# A minibinder against a bacterial XRE family transcriptional regulator

The target regulator: MARTVKRKSLGQRLRRLREERGMSLETLANETGQARDYLEKIEKDEAIPPVAVLLTLGRALEVDSGELLKDDETAEAAERRAQAVRTRTDHYSYRVLTPEALHKHLKGFRVVIEPASDLDGPGYQHEGEEFVYVLAGEVRITVGNNVNDLKPGDSLHFNSGVIHTLRNTGDQTCELIVVLYTP

The starting binder: SEEEIEEEEDELFVEKLEEKKPEYEEEFQEGLNLFFEIIKMVENGASAEEIQEKLDELKEKRRDSLNYLAIQKLGKGYFIVLRAAKRKGINVQ

In silico complex, binder last:
């Protein structure tokens, strides 16, 4: 059951924005390249869209997609939305939080990891440091041989030059703030 | 051994990137082209100086990206180059 806290859910906000613009689901589907049934599930909070899909929806609805990802909605997403399994390249979607950081060392992202999928990758490894903060859902971050199980409100800082993995260990979408420092 | 597993995983990583490259954004594809060029230079025994110049270029391309996937994948590629160069006795940083 969806939990109503203080504000409309992401799906409710998307539906309102679409209806205010006089757009049918079919029109939005044609504008975004997304399936009508998928968009309907998103509006009903039965699917949690990856950040890339939210960016596309924001452009089609002429709104800042960042406003669609308010903090209280992300906390509620972990607790009330039906899980939808969707595979994308590398099983991540993201939004840039620091667009002015082009050519800078420190970059922030909002990263979405879909629920428990079988990832056969050997992990990530890149020079620098990484900071992760959990907005919603659960994530297991393995750094070398060290396993860190994180819940909403938890964080982790580590040397990203050590091989590491991030795995959604829950049955809900996991949403993270990730900060990468690249020397 | 762990080293043999790591080398096999590096090779698979490169193969998957080659296969997936057309699906990525143009700027990411440019970074991948540079990465693949460096791998070939290492395999062909180019000088450490030549390889290092291209590695420095790869670092800059990664730093100049806002693409989360590119930062992650080119970052991994950099370490793959370092490991491959080390196996060939080529000193790069």
């Amino acid at each position: 059951m969806a939990r109503t806290v203080k504000r409309k859910s992401l799906g409710q906000r998307l539906r309102r924005l679409r209806e205010e613009r006089g757009m049918s689901l079919e029109t939005l589907a044609n504008e975004t390249g997304q399936a009508r049934d998928y968009l309907e599930k998103i509006e009903k909070d039965e699917a949690i869209p990856p950040v890339a899909v939210l960016l596309t929806l924001g452009r089609a609805l002429e709104v800042d997609s960042g406003e669609l990802l308010k903090d209280d909605e992300t906390a509620e997403a972990a607790e009330r939305r039906a899980q939808a399994v969707r595979t994308r390249t590398d099983h991540y979607s993201y939004r840039v939080l620091t667009p002015e950081a082009l050519h800078k060392h420190l970059k922030g992202f909002r990263v979405v990891i879909e629920p428990a999928s079988d990832l056969d990758g050997p992990g990530y490894q890149h020079e620098g440091e990484e900071f992760v903060y959990v907005l919603a859902g659960e994530v297991r971050i393995t750094v070398g041989n060290n396993v860190n199980d994180l819940k909403p409100g938890d964080s982790l800082h580590f040397n990203s030059g050590v091989i590491h993995t991030l795995r959604n260990t829950g049955d809900q979408t996991c949403e993270l703030i990730v900060v990468l420092y690249t020397p | 051994s762990e080293e043999e597993i790591e080398e096999e995983e590096d090779e698979l990583f490169v193969e998957k990137l080659e296969e997936k490259k057309p699906e990525y954004e143009e700027e990411f594809q440019e970074g991948l082209n540079l990465f693949f060029e460096i791998i070939k230079m290492v395999e062909n025994g180019a000088s450490a100086e030549e390889i290092q110049e291209k590695l420095d270029e790869l670092k800059e391309k990664r730093r100049d990206s806002l693409n989360y996937l590119a930062i992650q994948k080119l970052g991994k590629g950099y370490f793959i180059v370092l490991r491959a160069a080390k196996r060939k006795g080529i000193n790069v940083q």

The site combines a largely hydrophobic strand surface (target Tyr92, Tyr94, Val96, Phe109) with loops around target His103 and Gln125. The binder meets it mainly through helix 3, helix 4 and their connecting loop. All structures and binding outcomes here are computed, with no experiment behind them.

Each round modifies the parent, the best design so far. Residues belong to the binder unless labelled as the target's.

## Helix 4 and the outlying helix 1

In round 1, the p.Lys76Glu variant shows greatly reduced predicted binding. Glu76 keeps the backbone pairing with target Gln125 but loses lysine's hydrogen bond to the target Gly123 backbone, plausibly because a carboxylate cannot donate one. Contacts with target Tyr124 and Asp90 also disappear.

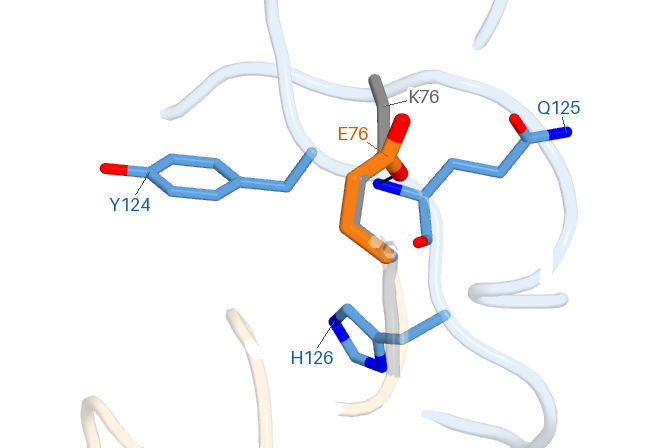
Position 76 in p.Lys76Glu, with the old side chain gray, the new one orange, and target Tyr124, Gln125 and His126 blue. Only one of the repeated predictions is pictured each time, with dashes for its possible hydrogen bonds; only those that persist from model to model count as bonds in the text.

Round 2 pairs p.Tyr78Arg with p.Phe79Tyr, and the variant is predicted to bind far less tightly than the parent. Phe79 originally lies against target Gln125, His126 and Glu127, while Tyr78 has no lasting contact. The variant cannot be placed reliably, leaving the cause open.

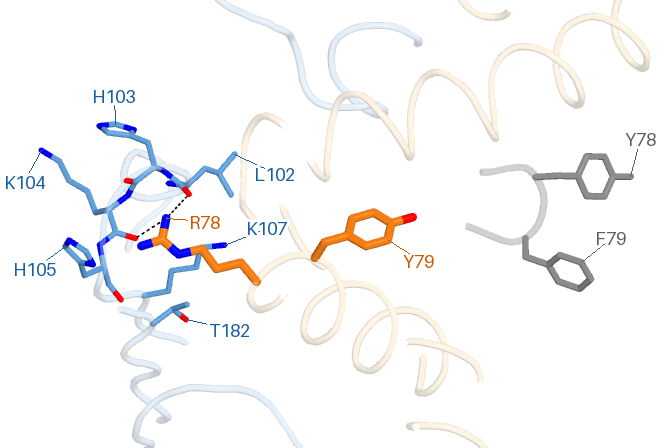
The p.Tyr78Arg and p.Phe79Tyr substitutions, with target Leu102 to His105, Lys107 and Thr182.

After p.Ile5Glu in round 3, modelled binding remains comparable. Neither side chain steadily engages the target from this helix 1 position, and the parent stays.

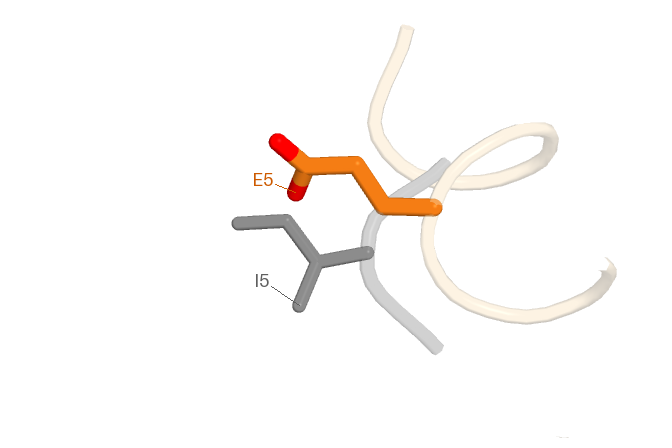
The p.Ile5Glu substitution, with no target residue close enough to draw.

In round 4, the p.Lys20Glu variant shows improved predicted binding and becomes the parent. Position 20, in helix 1, has no stable target contact before or after. Lys76 gains packing against target Tyr124, but the contacts do not explain how the charge reversal helps.

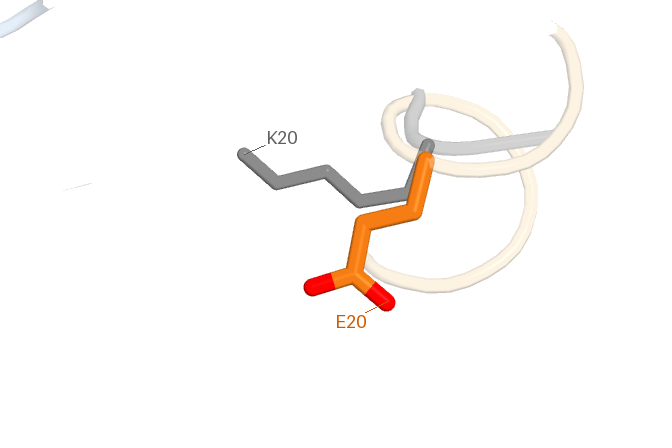
The p.Lys20Glu substitution, with no target residue nearby.

Round 5 combines p.Lys16Leu and p.Lys76Glu, giving a variant expected to bind less tightly. Position 16 goes from no steady contact to grazing target Arg88. Glu76 loses lysine's contacts with target Gly123 and Tyr124, and the binder shifts. Round 1 makes Glu76 the likelier cause.

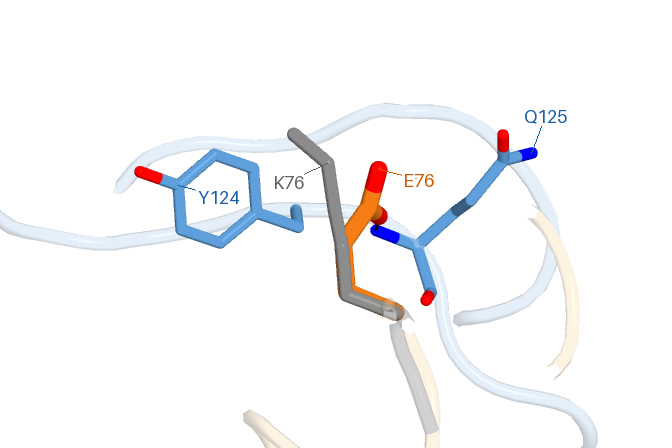
The p.Lys76Glu substitution beside target Tyr124 and Gln125.

Round 6 applies p.Ile5Glu to the current parent, and computed binding stays about level. Position 5 again lacks a persistent target partner, and the substitution is not kept.

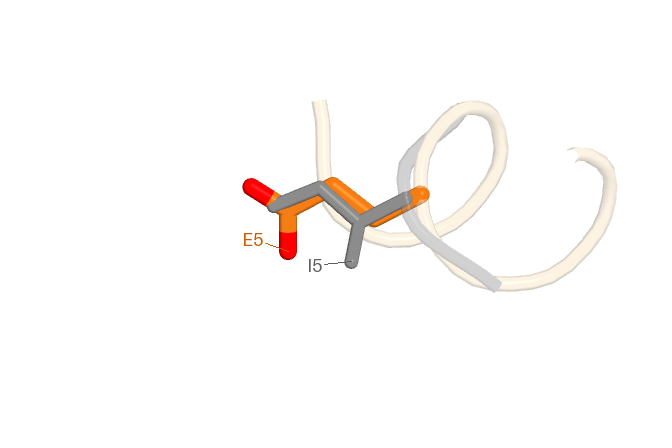
Position 5 in p.Ile5Glu, with no target residue in range.

In round 7, the variant with p.Lys76Glu and p.Phe79Tyr shows sharply reduced predicted binding. Tyr79 preserves phenylalanine's packing, whereas Glu76 again gives up target Gly123 and Tyr124. This suggests that the missing lysine is responsible.

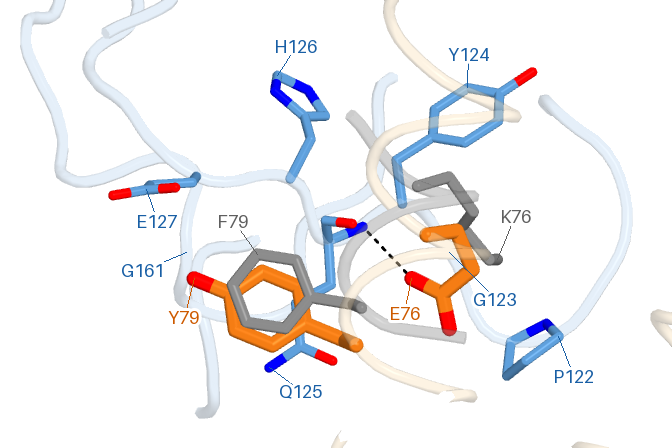
The p.Lys76Glu and p.Phe79Tyr substitutions along target Pro122 to Glu127 and Gly161.

Round 8 isolates p.Phe79Tyr, and the variant is predicted to bind about as tightly as the parent, which stays. Either ring rests against target Gln125, His126, Glu127 and Gly161, although Lys76 loses its packing with target Tyr124. The hydroxyl seems tolerated, so round 2 probably reflects Arg78 or the combination.

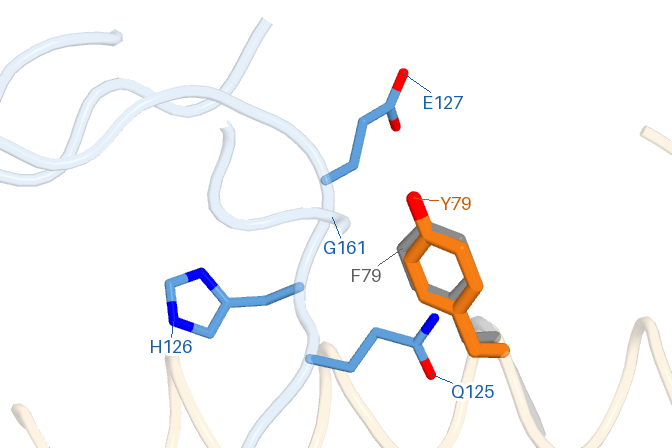
The p.Phe79Tyr substitution against target Gln125, His126, Glu127 and Gly161.

## Helix 3, the connecting loop and helix 4

After p.Arg62His and p.Tyr68Arg in round 9, modelled binding deteriorates severely. In helix 3, His62 touches target Thr182 but lacks arginine's hydrogen bond to the target Glu127 backbone. In helix 4, Arg68 gains a salt bridge to target Glu130 but loses tyrosine's packing with target Val178 and Leu180. A charge may be costly on this hydrophobic surface, though the two effects cannot be separated.

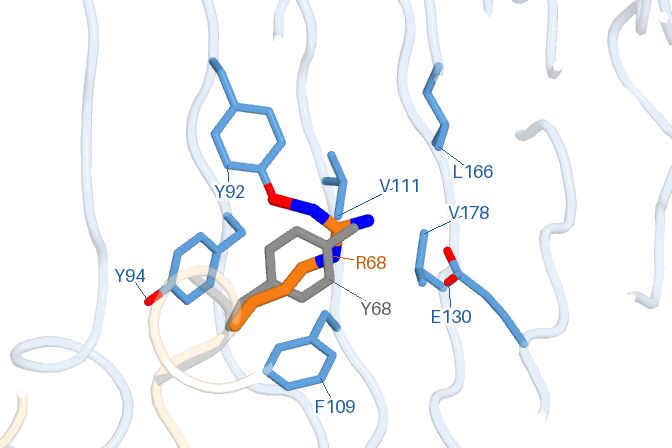
The p.Tyr68Arg substitution among target Tyr92, Tyr94, Phe109, Val111 and Glu130.

In round 10, the variant with p.Lys59His and p.Gly75Tyr shows much weaker predicted binding. In the parent, Lys59 forms a salt bridge with target Glu127, and Gly75 skims target Gln125 and His126. Lost charge or crowding by the new ring could be responsible, but no dependable model of the complex emerges.

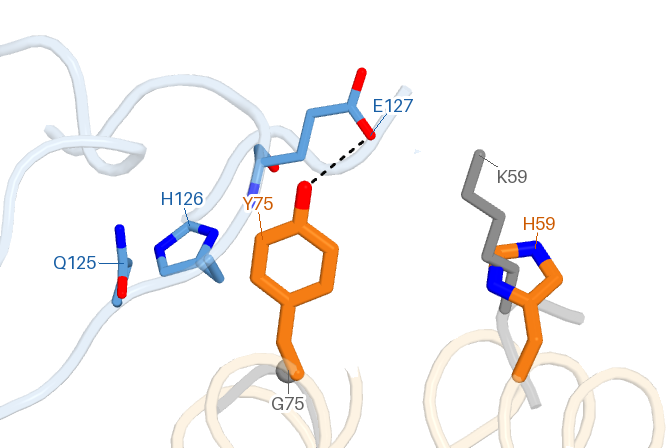
The p.Lys59His and p.Gly75Tyr substitutions, with target Gln125, His126 and Glu127.

Round 11 brings p.Glu53Lys and p.Asp64Asn; the variant is expected to bind more tightly and becomes the parent. Position 53, in helix 3, makes no steady contact either way. In the loop, Asn64 retains aspartate's hydrogen bond and packing with target His103. Elsewhere, Leu69 gains target Thr87 and Lys76 loses target Tyr124. Both substitutions make the binder less negative, but neither can be credited alone.

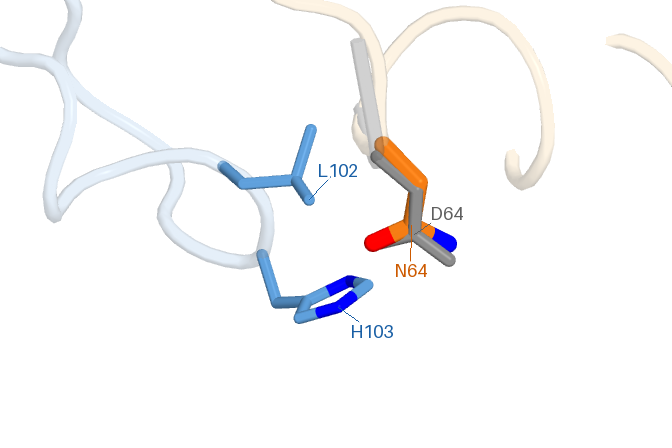
The p.Asp64Asn substitution beside target Leu102 and His103.

With p.Arg63Leu and p.Asn67Lys in round 12, computed binding falls steeply. The parent's Arg63 hydrogen-bonds to the target His103 backbone and lies against target His105 and Thr182, while Asn67 hydrogen-bonds to target Tyr94. Disrupting either arrangement could matter, but the variant's placement is too uncertain to tell.

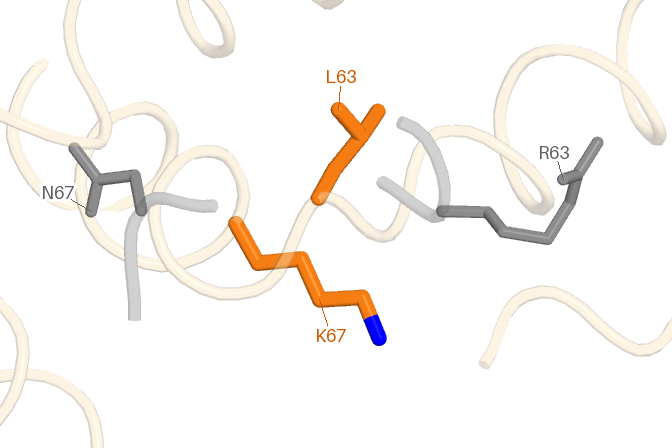
The p.Arg63Leu and p.Asn67Lys substitutions, with no target residue near enough to show.

In round 13, p.Phe79Tyr on the current parent shows essentially unchanged predicted binding and is not kept. The ring still meets target Gln125 and His126, though no longer target Glu127, and Leu69 loses target Thr87. Either aromatic side chain appears adequate.

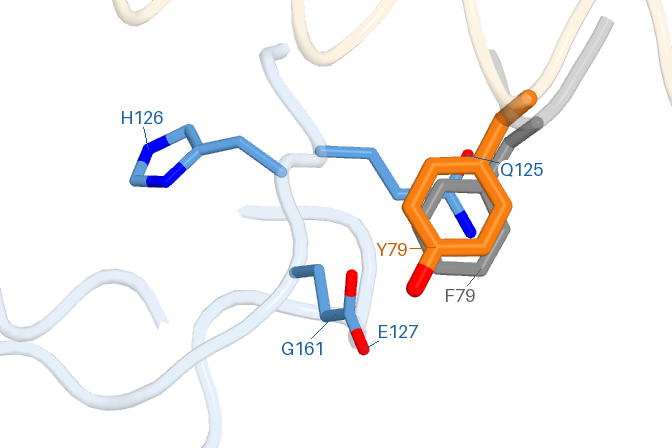
The p.Phe79Tyr substitution near target Gln125 to Glu127 and Gly161.

Round 14 introduces p.Leu66Ile, and the variant is predicted to bind far less tightly. Both isomers reach from the loop to target Val96, Pro99 and Leu102, but isoleucine loses target Lys107, which now contacts Ser65 and Ile71. Tyr68 also loses its backbone hydrogen bond to target Tyr94. Branching closer to the backbone may distort the loop's fit, even with hydrophobicity preserved.

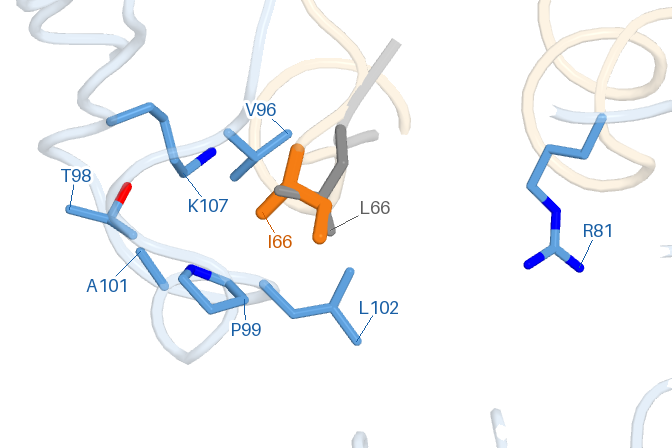
The p.Leu66Ile substitution among target Val96, Pro99, Leu102 and Lys107.

After p.Arg63Asn and p.Arg83Gln in round 15, modelled binding deteriorates. Asn63 keeps only the backbone hydrogen bond to target Lys107, and Gln83, in helix 4, loses arginine's hydrogen bond to target Gln125. The binder shifts, gaining bonds from Gln72 but losing contacts from Arg62. The shorter side chains probably lack reach, though their separate effects are unknown.

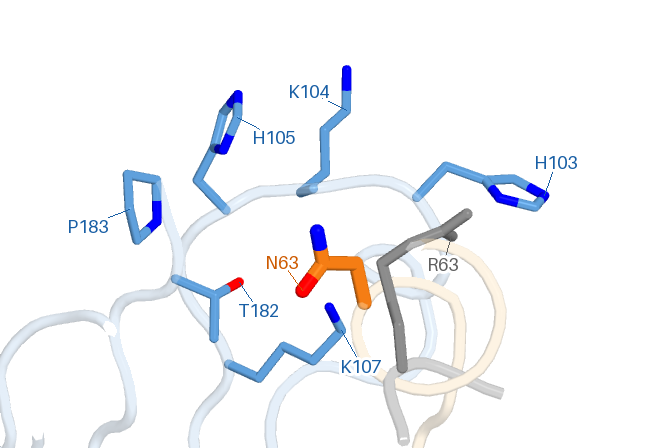
The p.Arg63Asn substitution near target His103, His105, Lys107 and Thr182.

In round 16, the variant with p.Tyr68Leu and p.Leu69Phe shows improved predicted binding and is kept. Leu68 retains target Tyr94 and Phe109 and adds target Tyr92, while giving up target Val111, Val178 and Leu180. Position 69 moves from target Thr87 and Thr89 to target Tyr92 and Tyr94. Aromatic packing beside a smaller neighbour may fit these strands better, but the gain belongs to the pair.

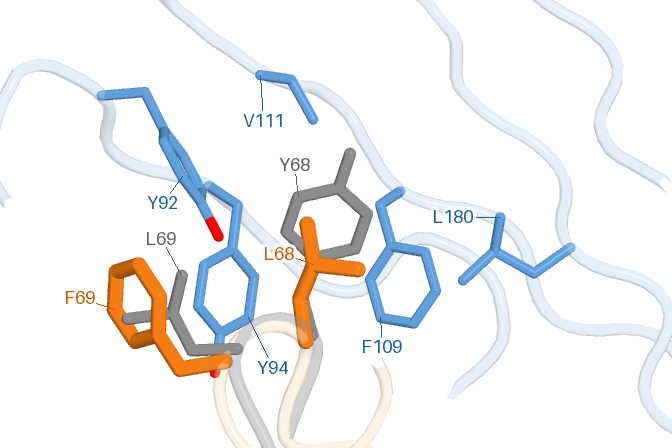
The p.Tyr68Leu and p.Leu69Phe substitutions, with target Tyr92, Tyr94, Phe109, Val111 and Leu180.

## The whole interface

The best design carries p.Lys20Glu, p.Glu53Lys, p.Asp64Asn, p.Tyr68Leu and p.Leu69Phe. Its interface is confidently modelled, and its predicted binding is far better than the starting binder's.

Its sequence: SEEEIEEEEDELFVEKLEEEKPEYEEEFQEGLNLFFEIIKMVENGASAEEIQKKLDELKEKRRNSLNLFAIQKLGKGYFIVLRAAKRKGINVQ

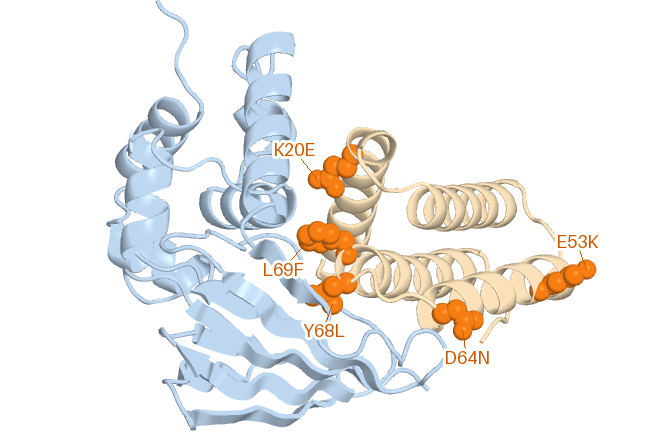
The final complex, with the target pale blue, the binder pale orange and side chains that differ from the start as orange spheres.

The predictions favor hydrophobic side chains against the target's strands: leucine at 66 beside target Val96, Pro99 and Leu102, and Leu68 with Phe69 over target Tyr92 and Tyr94. Along the target's Gly123 to Glu127 loop, they favor lysine at 76 and accept phenylalanine or tyrosine at 79. Arg62, Arg63, Asn64, Asn67 and Arg83 supply surrounding hydrogen bonds, although the evidence for each comes from paired substitutions.

The clearest things to avoid are glutamate at 76 and isoleucine at 66. Less certainly, the predictions disfavor arginine at 68 or 78, bulk at 75, and shorter replacements for the interface arginines.